# Side-chain changes at the interface of a nanobody and a DNA repair protein

The target was a DNA repair protein, or possibly one domain of it. Its site was largely helical and mixed aliphatic and aromatic side chains with charged ones.

Target sequence: MRQRDPNDPDPSSIPMIRENEMIPKEARIDVALEKYLAATPSLQEEISDLSPQEQKQQAQWAFEDEAESRGIEPWELVLELVAESPEELKAMRLEVHQEVAEALGMDLQDYLELNEIDD

Starting nanobody sequence: EVQVVESGGGLVQPGGSLRLSCAASGFTFFFDINFWAWYRQAPGNQHERVAIIIPYGFKDYPDSVKGRFTISRDNAKNTGYLQMNSLKSEDTAVYYCARLVLDLDTGSLTAYWGQGTQVTVSS

Structure prediction before any mutation:
Amino acid sequence: MRQRDPNDPDPSSIPMIRENEMIPKEARIDVALEKYLAATPSLQEEISDLSPQEQKQQAQWAFEDEAESRGIEPWELVLELVAESPEELKAMRLEVHQEVAEALGMDLQDYLELNEIDD
Amino acid sequence: EVQVVESGGGLVQPGGSLRLSCAASGFTFFFDINFWAWYRQAPGNQHERVAIIIPYGFKDYPDSVKGRFTISRDNAKNTGYLQMNSLKSEDTAVYYCARLVLDLDTGSLTAYWGQGTQVTVSS
């Protein structure tokens, strides 16, 4: 059920945030960069004396290098870092495939079949 | 803003091969999805897309070039390529590469075009 009565006394009811909710698209880049820096404390120390804007730029370049070293696109690495489960990662990837298919003017099912992507 | 420069065009005999290159430079956002596409235009004709490569490596070609043209990319060099084999006189055209950028936040697709490189297939 997508909605519940907000006055329900049950502690499991809305407005409680479910642990499996996906991060909104507009927040994913910042969350991924924060998680990346948290996982790379040596980089974080190297850039700590820089301005916040410079720190973000350095983190972005390092993030792009990490994606390249893994053989994936930076947007793929963003999703891998922000997704909380394999199911969430699959859902986020499907969102991206839908947007790509729409941008290319392709039917989503045709796009997925040509790329051998399971939905 | 992205800038795009094509190279590799020239004169070739029927049945010959050419490899076109497309170098992109300029600012990119790492959340954007980037595509390479090649188009061509012969005098008096409309632009025709002859190759596209998208994330995960999917490649698509119209029947007129399928099996003869291959698109590829080198992300480390920010470069796209078009290998053209078994060239025919009807392949004579100005070839343009496009760097297509999809902004996932807005869903907006932007194309950045090069100036074009001439391919002439003639005996």

All structures and binding changes were predicted computationally, and none was measured. Numbering is sequential along each chain and follows no antibody scheme. Each variant was made from, and compared with, the best binder so far, called the working design. Its mutations were carried forward only where stated.

## 1. Positions 33 and 104

The first variant changed I to N at position 33 in CDR1 and L to Q at position 104 in CDR3. The isoleucine had rested on target W75, and the leucine on target V96 and E99. Carrying both mutations, the binder was impaired in predicted binding. It could not be placed confidently, so a penalty for making these hydrophobic contacts polar was only an inference.

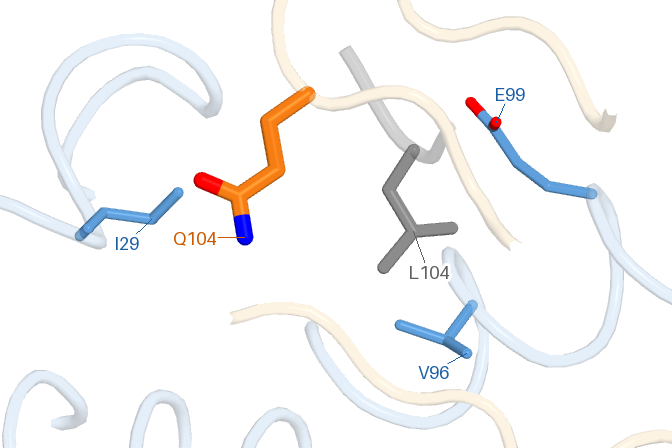
L to Q at position 104, overlaid on the earlier pose, with the old side chain gray, the new one orange and target I29, V96 and E99 blue. Dashes in these pictures mark polar contacts in a single prediction; the text counts only contacts that most of the models share.

## 2. Positions 33 and 56

I to L at position 33, beside target W75, accompanied Y to F at position 56 in CDR2. The tyrosine had contacted target W75, E76, H97 and I117 and hydrogen-bonded to E76 and R93. Predicted binding moved in neither direction. Binder L33 touched target W75 and V96, while F56 met W75, R93 and H97 without hydrogen bonds, suggesting that the hydroxyl was dispensable here.

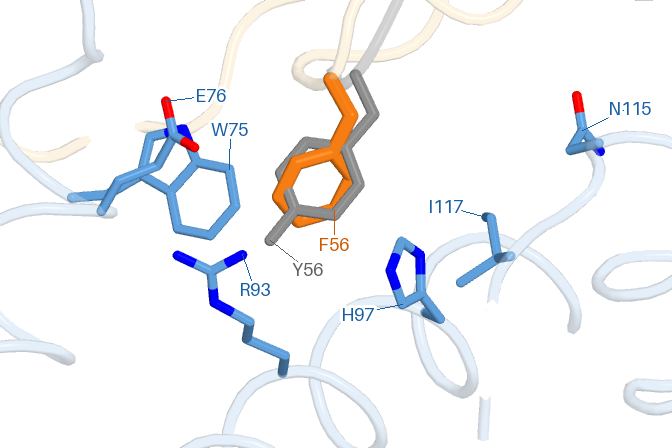
Y to F at position 56, with target W75, E76, R93 and H97.

## 3. Positions 30 and 52

F to H at position 30 in CDR1 was paired with I to W at position 52 in CDR2. The phenylalanine had lain among target I29, L33, Q60, F63, E64 and P74, whereas the isoleucine only grazed target L104. Modelled binding deteriorated, and no reliable pose emerged. Either the more polar histidine or the bulky tryptophan could have been responsible.

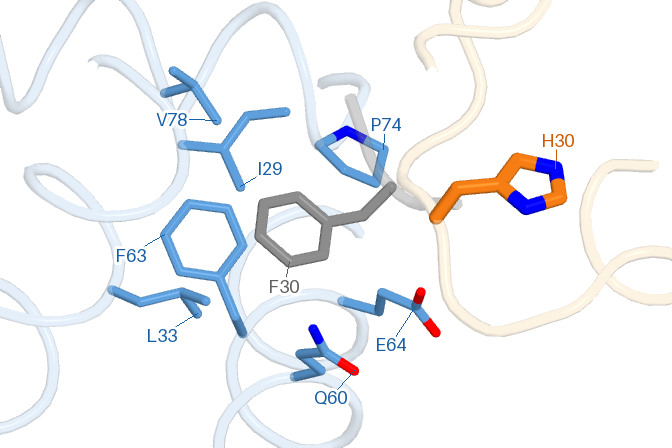
F to H at position 30, with target I29, L33, Q60, F63, E64 and P74.

## 4. Position 56

Y to G at position 56 removed the side chain that met target W75, E76, R93, H97 and I117. The target was predicted to be engaged about as well as by the working design. Glycine made no lasting contact, so the tyrosine apparently contributed little net benefit in this background.

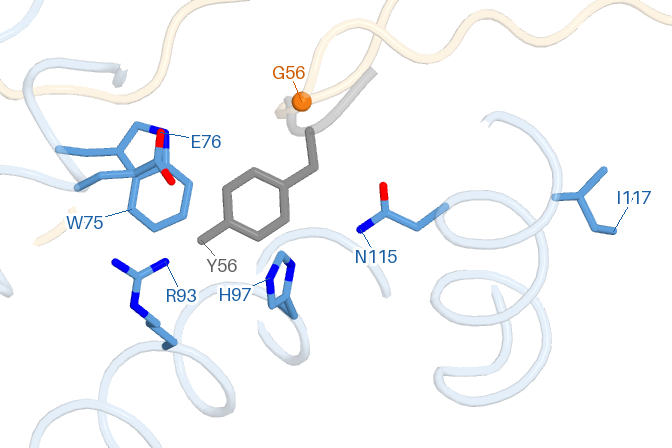
Y to G at position 56, with target W75, E76, R93, H97 and I117.

## 5. Position 105

D to S at position 105 replaced a CDR3 aspartate that brushed target K25 and E26. Predicted binding rose sharply, and this variant became the working design. Serine only skimmed those residues and target I29, while binder L104 gained target W75 and lost E99. Removing a negative charge near E26 may have relieved repulsion, although the contacts alone did not explain so large a gain.

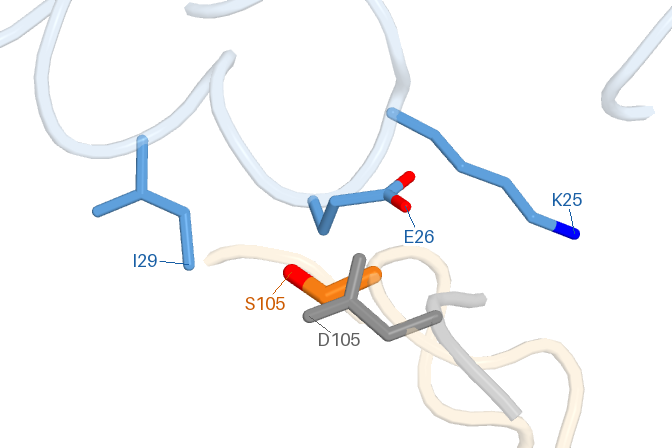
D to S at position 105, with target K25, E26 and I29.

## 6. Position 102

L to F at position 102 enlarged a CDR3 residue lying against target E99 and V100. The result was approximate parity in predicted affinity. Phenylalanine kept the same partners, but the pose shifted and binder F30 lost its backbone hydrogen bond to target W75. The larger side chain appeared to offer no net advantage.

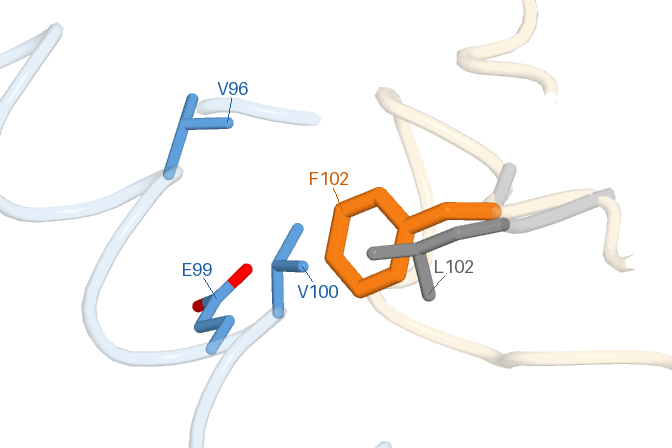
L to F at position 102, with target V96, E99 and V100.

## 7. Positions 30 and 105

F to K at position 30 came with S to G at position 105. The phenylalanine had contacted target I29, L33, Q60, F63 and E64, and the serine had lightly touched K25, E26 and I29. With these mutations, the binder was severely impaired in predicted binding. In a shifted pose, K30 retained only target E64, and G105 formed a backbone hydrogen bond with target E26. Lost hydrophobic packing was a plausible cause, though neither mutation was tested alone.

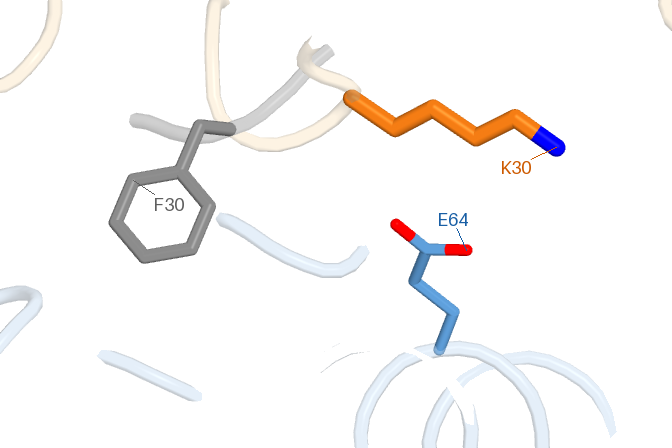
F to K at position 30 beside target E64, with the old binder overlaid on the new pose.

## 8. Position 58

F to E at position 58 altered a CDR2 residue resting on target M106, L114 and N115. The direction of predicted binding was downward. Glutamate kept only N115, and the pose moved, costing binder F30 its backbone bond to target W75. A negative charge probably suited this partly hydrophobic patch poorly, particularly so near the target's acidic C-terminal end.

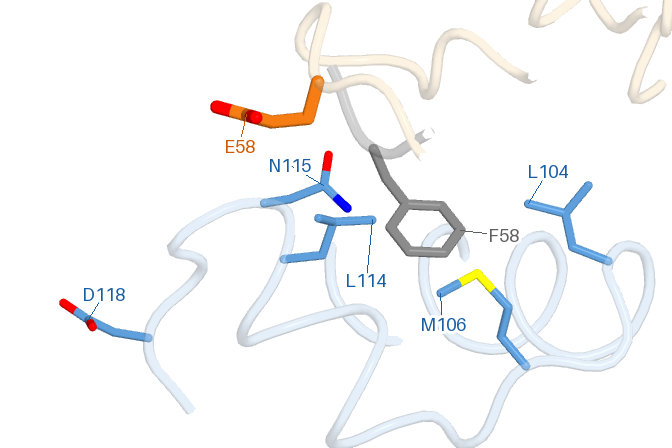
F to E at position 58, with target M106, L114, N115 and D118.

## 9. Positions 31 and 57

This variant combined F to I at position 31 in CDR1 with G to Y at position 57 in CDR2. The phenylalanine had contacted target R28, I29, W75, V78 and L79, while the glycine had no stable partner. Modelled binding deteriorated greatly. I31 exchanged target R28 and L79 for F63 and P74, Y57 reached target W75, H97 and N115, and binder F30 lost its backbone bond. Either mutation may have unseated CDR1 despite the added contacts.

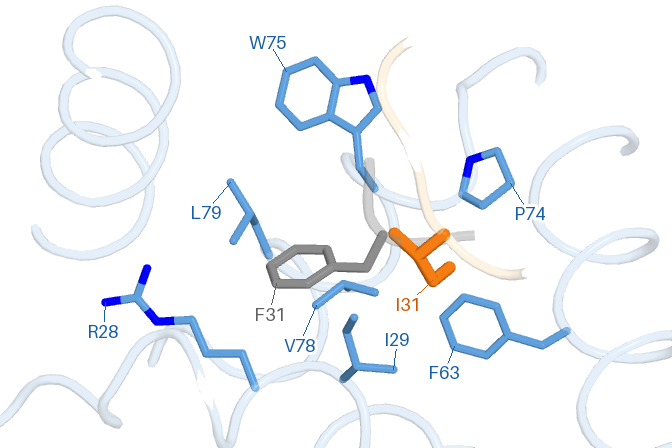
F to I at position 31, with target R28, I29, F63, P74, W75, V78 and L79.

## 10. Positions 33 and 54

I to V at position 33 was joined by I to L at position 54 in CDR2. The former isoleucine had touched target W75, V96 and V100, and the latter target L104 and Y111. With both mutations in place, the target was predicted to be engaged better, and both entered the working design. V33 gave up target V96, L54 kept its partners, and binder Y56 gained a hydrogen bond to target R93. A better steric fit was plausible but could not be assigned to either mutation.

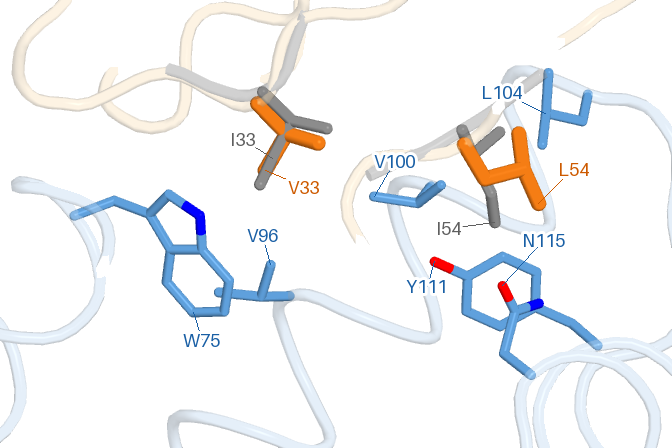
I to V at position 33 and I to L at position 54, with target W75, V96, V100, L104 and Y111.

## 11. Positions 30 and 107

F to I at position 30 accompanied G to S at position 107 in CDR3. The phenylalanine had met target I29, L33, Q60, F63, E64, P74 and V78, while the glycine scarcely reached K25 and E99. Predicted binding went up, and both mutations were carried forward. I30 retained target I29, Q60, F63 and E64 and the backbone bond to W75. S107 hydrogen-bonded to target K25 and E99, and the backbone of binder F29 to target E64. The pair may have succeeded by adding polar bonds while preserving enough hydrophobic packing.

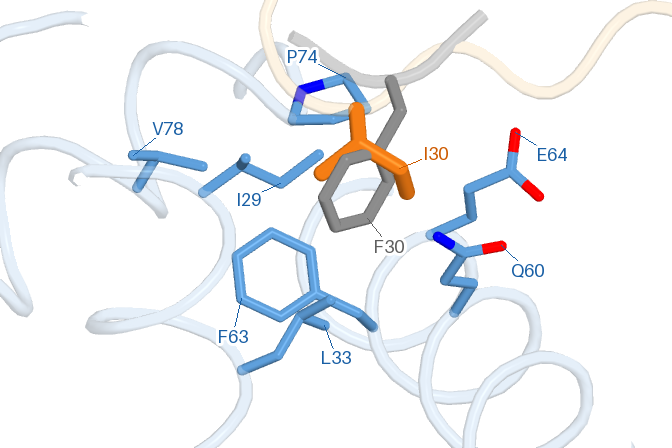
F to I at position 30, with target I29, L33, Q60, F63, E64, P74 and V78.

## 12. Positions 59 and 104

K to T at position 59 in CDR2 was combined with L to V at position 104. The lysine had no persistent contact, whereas the leucine lay against target W75 and V96. The result was a large loss of predicted affinity. T59 remained without a partner, V104 merely grazed target K25 and E99, and CDR1 contacts rearranged. Valine may have been too short to reach W75, although an effect of threonine could not be excluded.

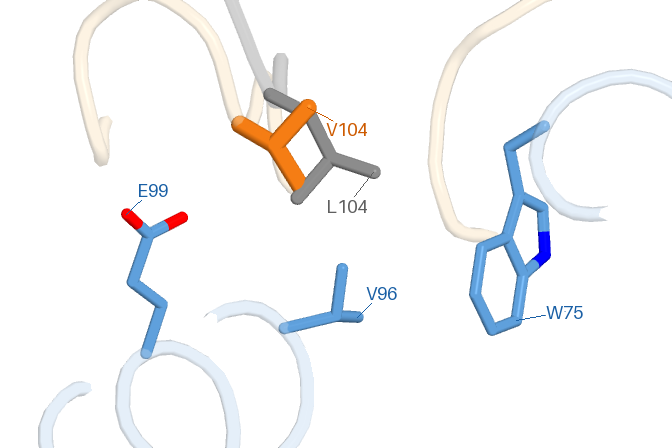
L to V at position 104, with target W75, V96 and E99.

## 13. Positions 31 and 56

F to N at position 31 and Y to G at position 56 removed two rings. The first had contacted target R28, I29, W75, V78 and L79, and the second H97, N115 and I117. Carrying these mutations, the binder was impaired in computed binding. The pose shifted, N31 kept only target I29, and G56 had no regular partner. Since glycine had been tolerated earlier, suspicion fell more on the polar asparagine, although the background had changed.

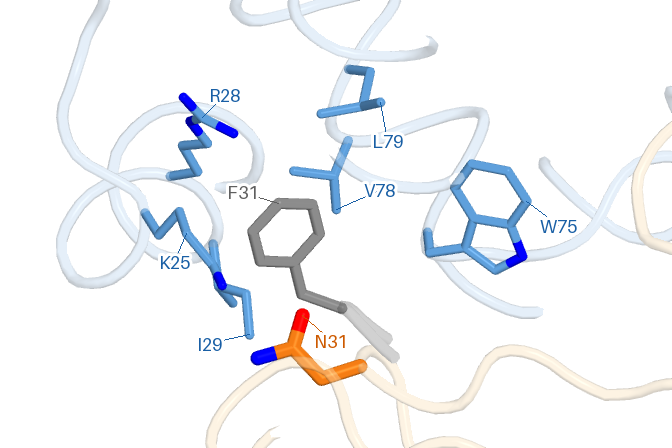
F to N at position 31, with target R28, I29, W75, V78 and L79.

## 14. Position 58

F to G at position 58 removed a ring that now rested on target L114. Predicted binding showed no clear movement. The glycine backbone hydrogen-bonded to target N115, and binder L54 exchanged target L104 for M106 and L114, perhaps compensating. This suggested that the earlier glutamate had been penalized for its own chemistry more than for the missing ring.

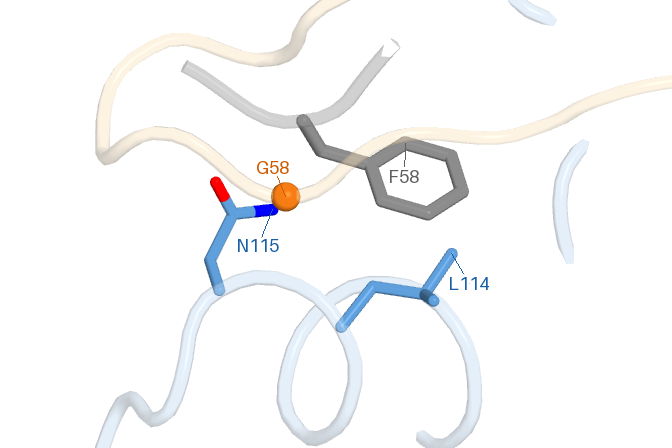
F to G at position 58, with target L114 and N115.

## 15. Positions 31 and 32

F to N at position 31 was next paired with D to S at position 32. The phenylalanine had occupied the patch around target I29, V78 and L79, and the aspartate had brushed W75. Modelled binding deteriorated. N31 again kept only target I29, S32 still brushed W75, and binder F29 lost its bond to target E64. The repeated pattern pointed to lost packing at position 31 without isolating it.

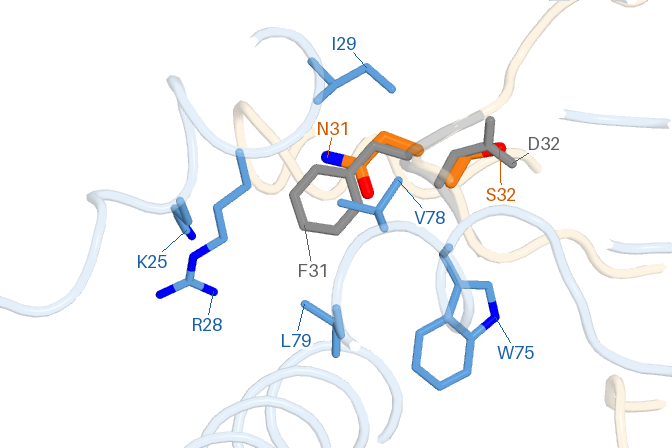
F to N at position 31 and D to S at position 32, with target R28, I29, W75, V78 and L79.

## 16. Positions 56 and 59

Y to G at position 56 came with K to T at position 59. The tyrosine had touched target H97, N115 and I117, and the lysine had no consistent partner. The target was predicted to be engaged less well than by the working design. G56 only skimmed target N115, T59 made no stable contact, and binder F29 lost its bond to target E64. The tyrosine may have mattered more in this background, or threonine may have acted indirectly.

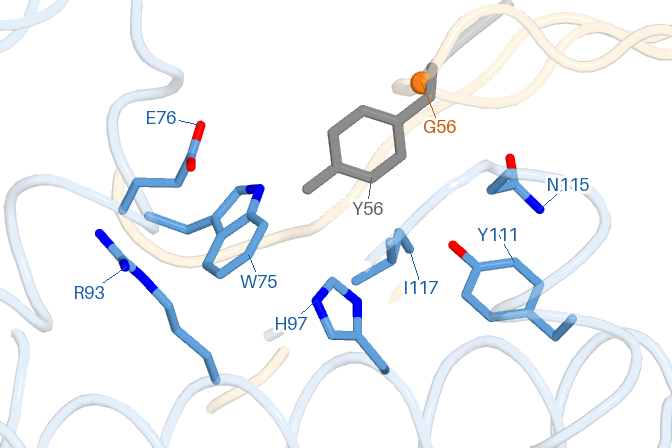
Y to G at position 56, with target H97, N115 and I117.

## 17. Positions 102 and 104

L to F at position 102 was combined with L to V at position 104. The first leucine had contacted target E99, V100 and A103, and the second W75 and V96. Predicted binding fell steeply. F102 kept its partners, V104 lost target W75, and the bond from binder F29 to target E64 disappeared. Phenylalanine had earlier been neutral alone and valine had accompanied another large loss, making position 104 the likelier cause.

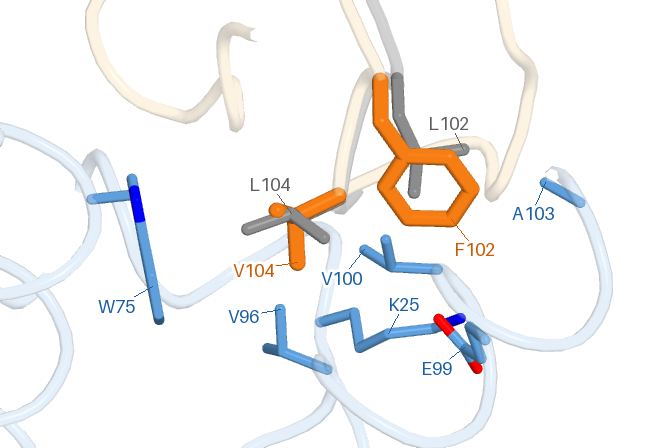
L to F at position 102 and L to V at position 104, with target W75, V96, E99, V100 and A103.

## The resulting design and the target's preferences

The best design was variant 11, which had a confidently modelled interface and was predicted to bind far better than the start. It differed from the starting nanobody by carrying I30, V33, L54, S105 and S107.

Final sequence: EVQVVESGGGLVQPGGSLRLSCAASGFTFIFDVNFWAWYRQAPGNQHERVAIILPYGFKDYPDSVKGRFTISRDNAKNTGYLQMNSLKSEDTAVYYCARLVLDLSTSSLTAYWGQGTQVTVSS

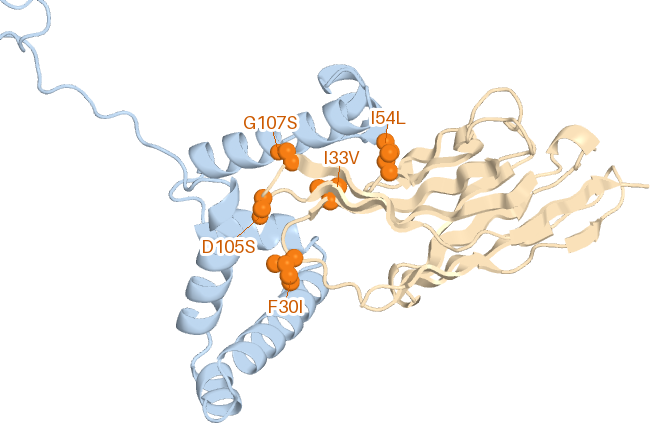
The whole final complex, with the target pale blue, the binder pale orange and side chains that differ from the start as orange spheres.

The predictions favored hydrophobic packing around target W75 from both CDR1 and CDR3. On the binder, this meant isoleucine or phenylalanine at 30, phenylalanine at 31, an aliphatic residue at 33 and leucine at 104. Binder F35, L54 and L102 extended the interface over target V100, A103, L104 and Y111. At the charged edge, small neutral polar residues were favored: serine at 105 gave the only gain traced to a single mutation, and serine at 107 bonded to target K25 and E99.

The rings at binder positions 56 and 58 were each dispensable in one background. The predictions argued against acidic residues at 58 and 105 and, on the less direct evidence of paired mutations, against polar residues at 30, 31, 33 or 104 and a shorter side chain at 104.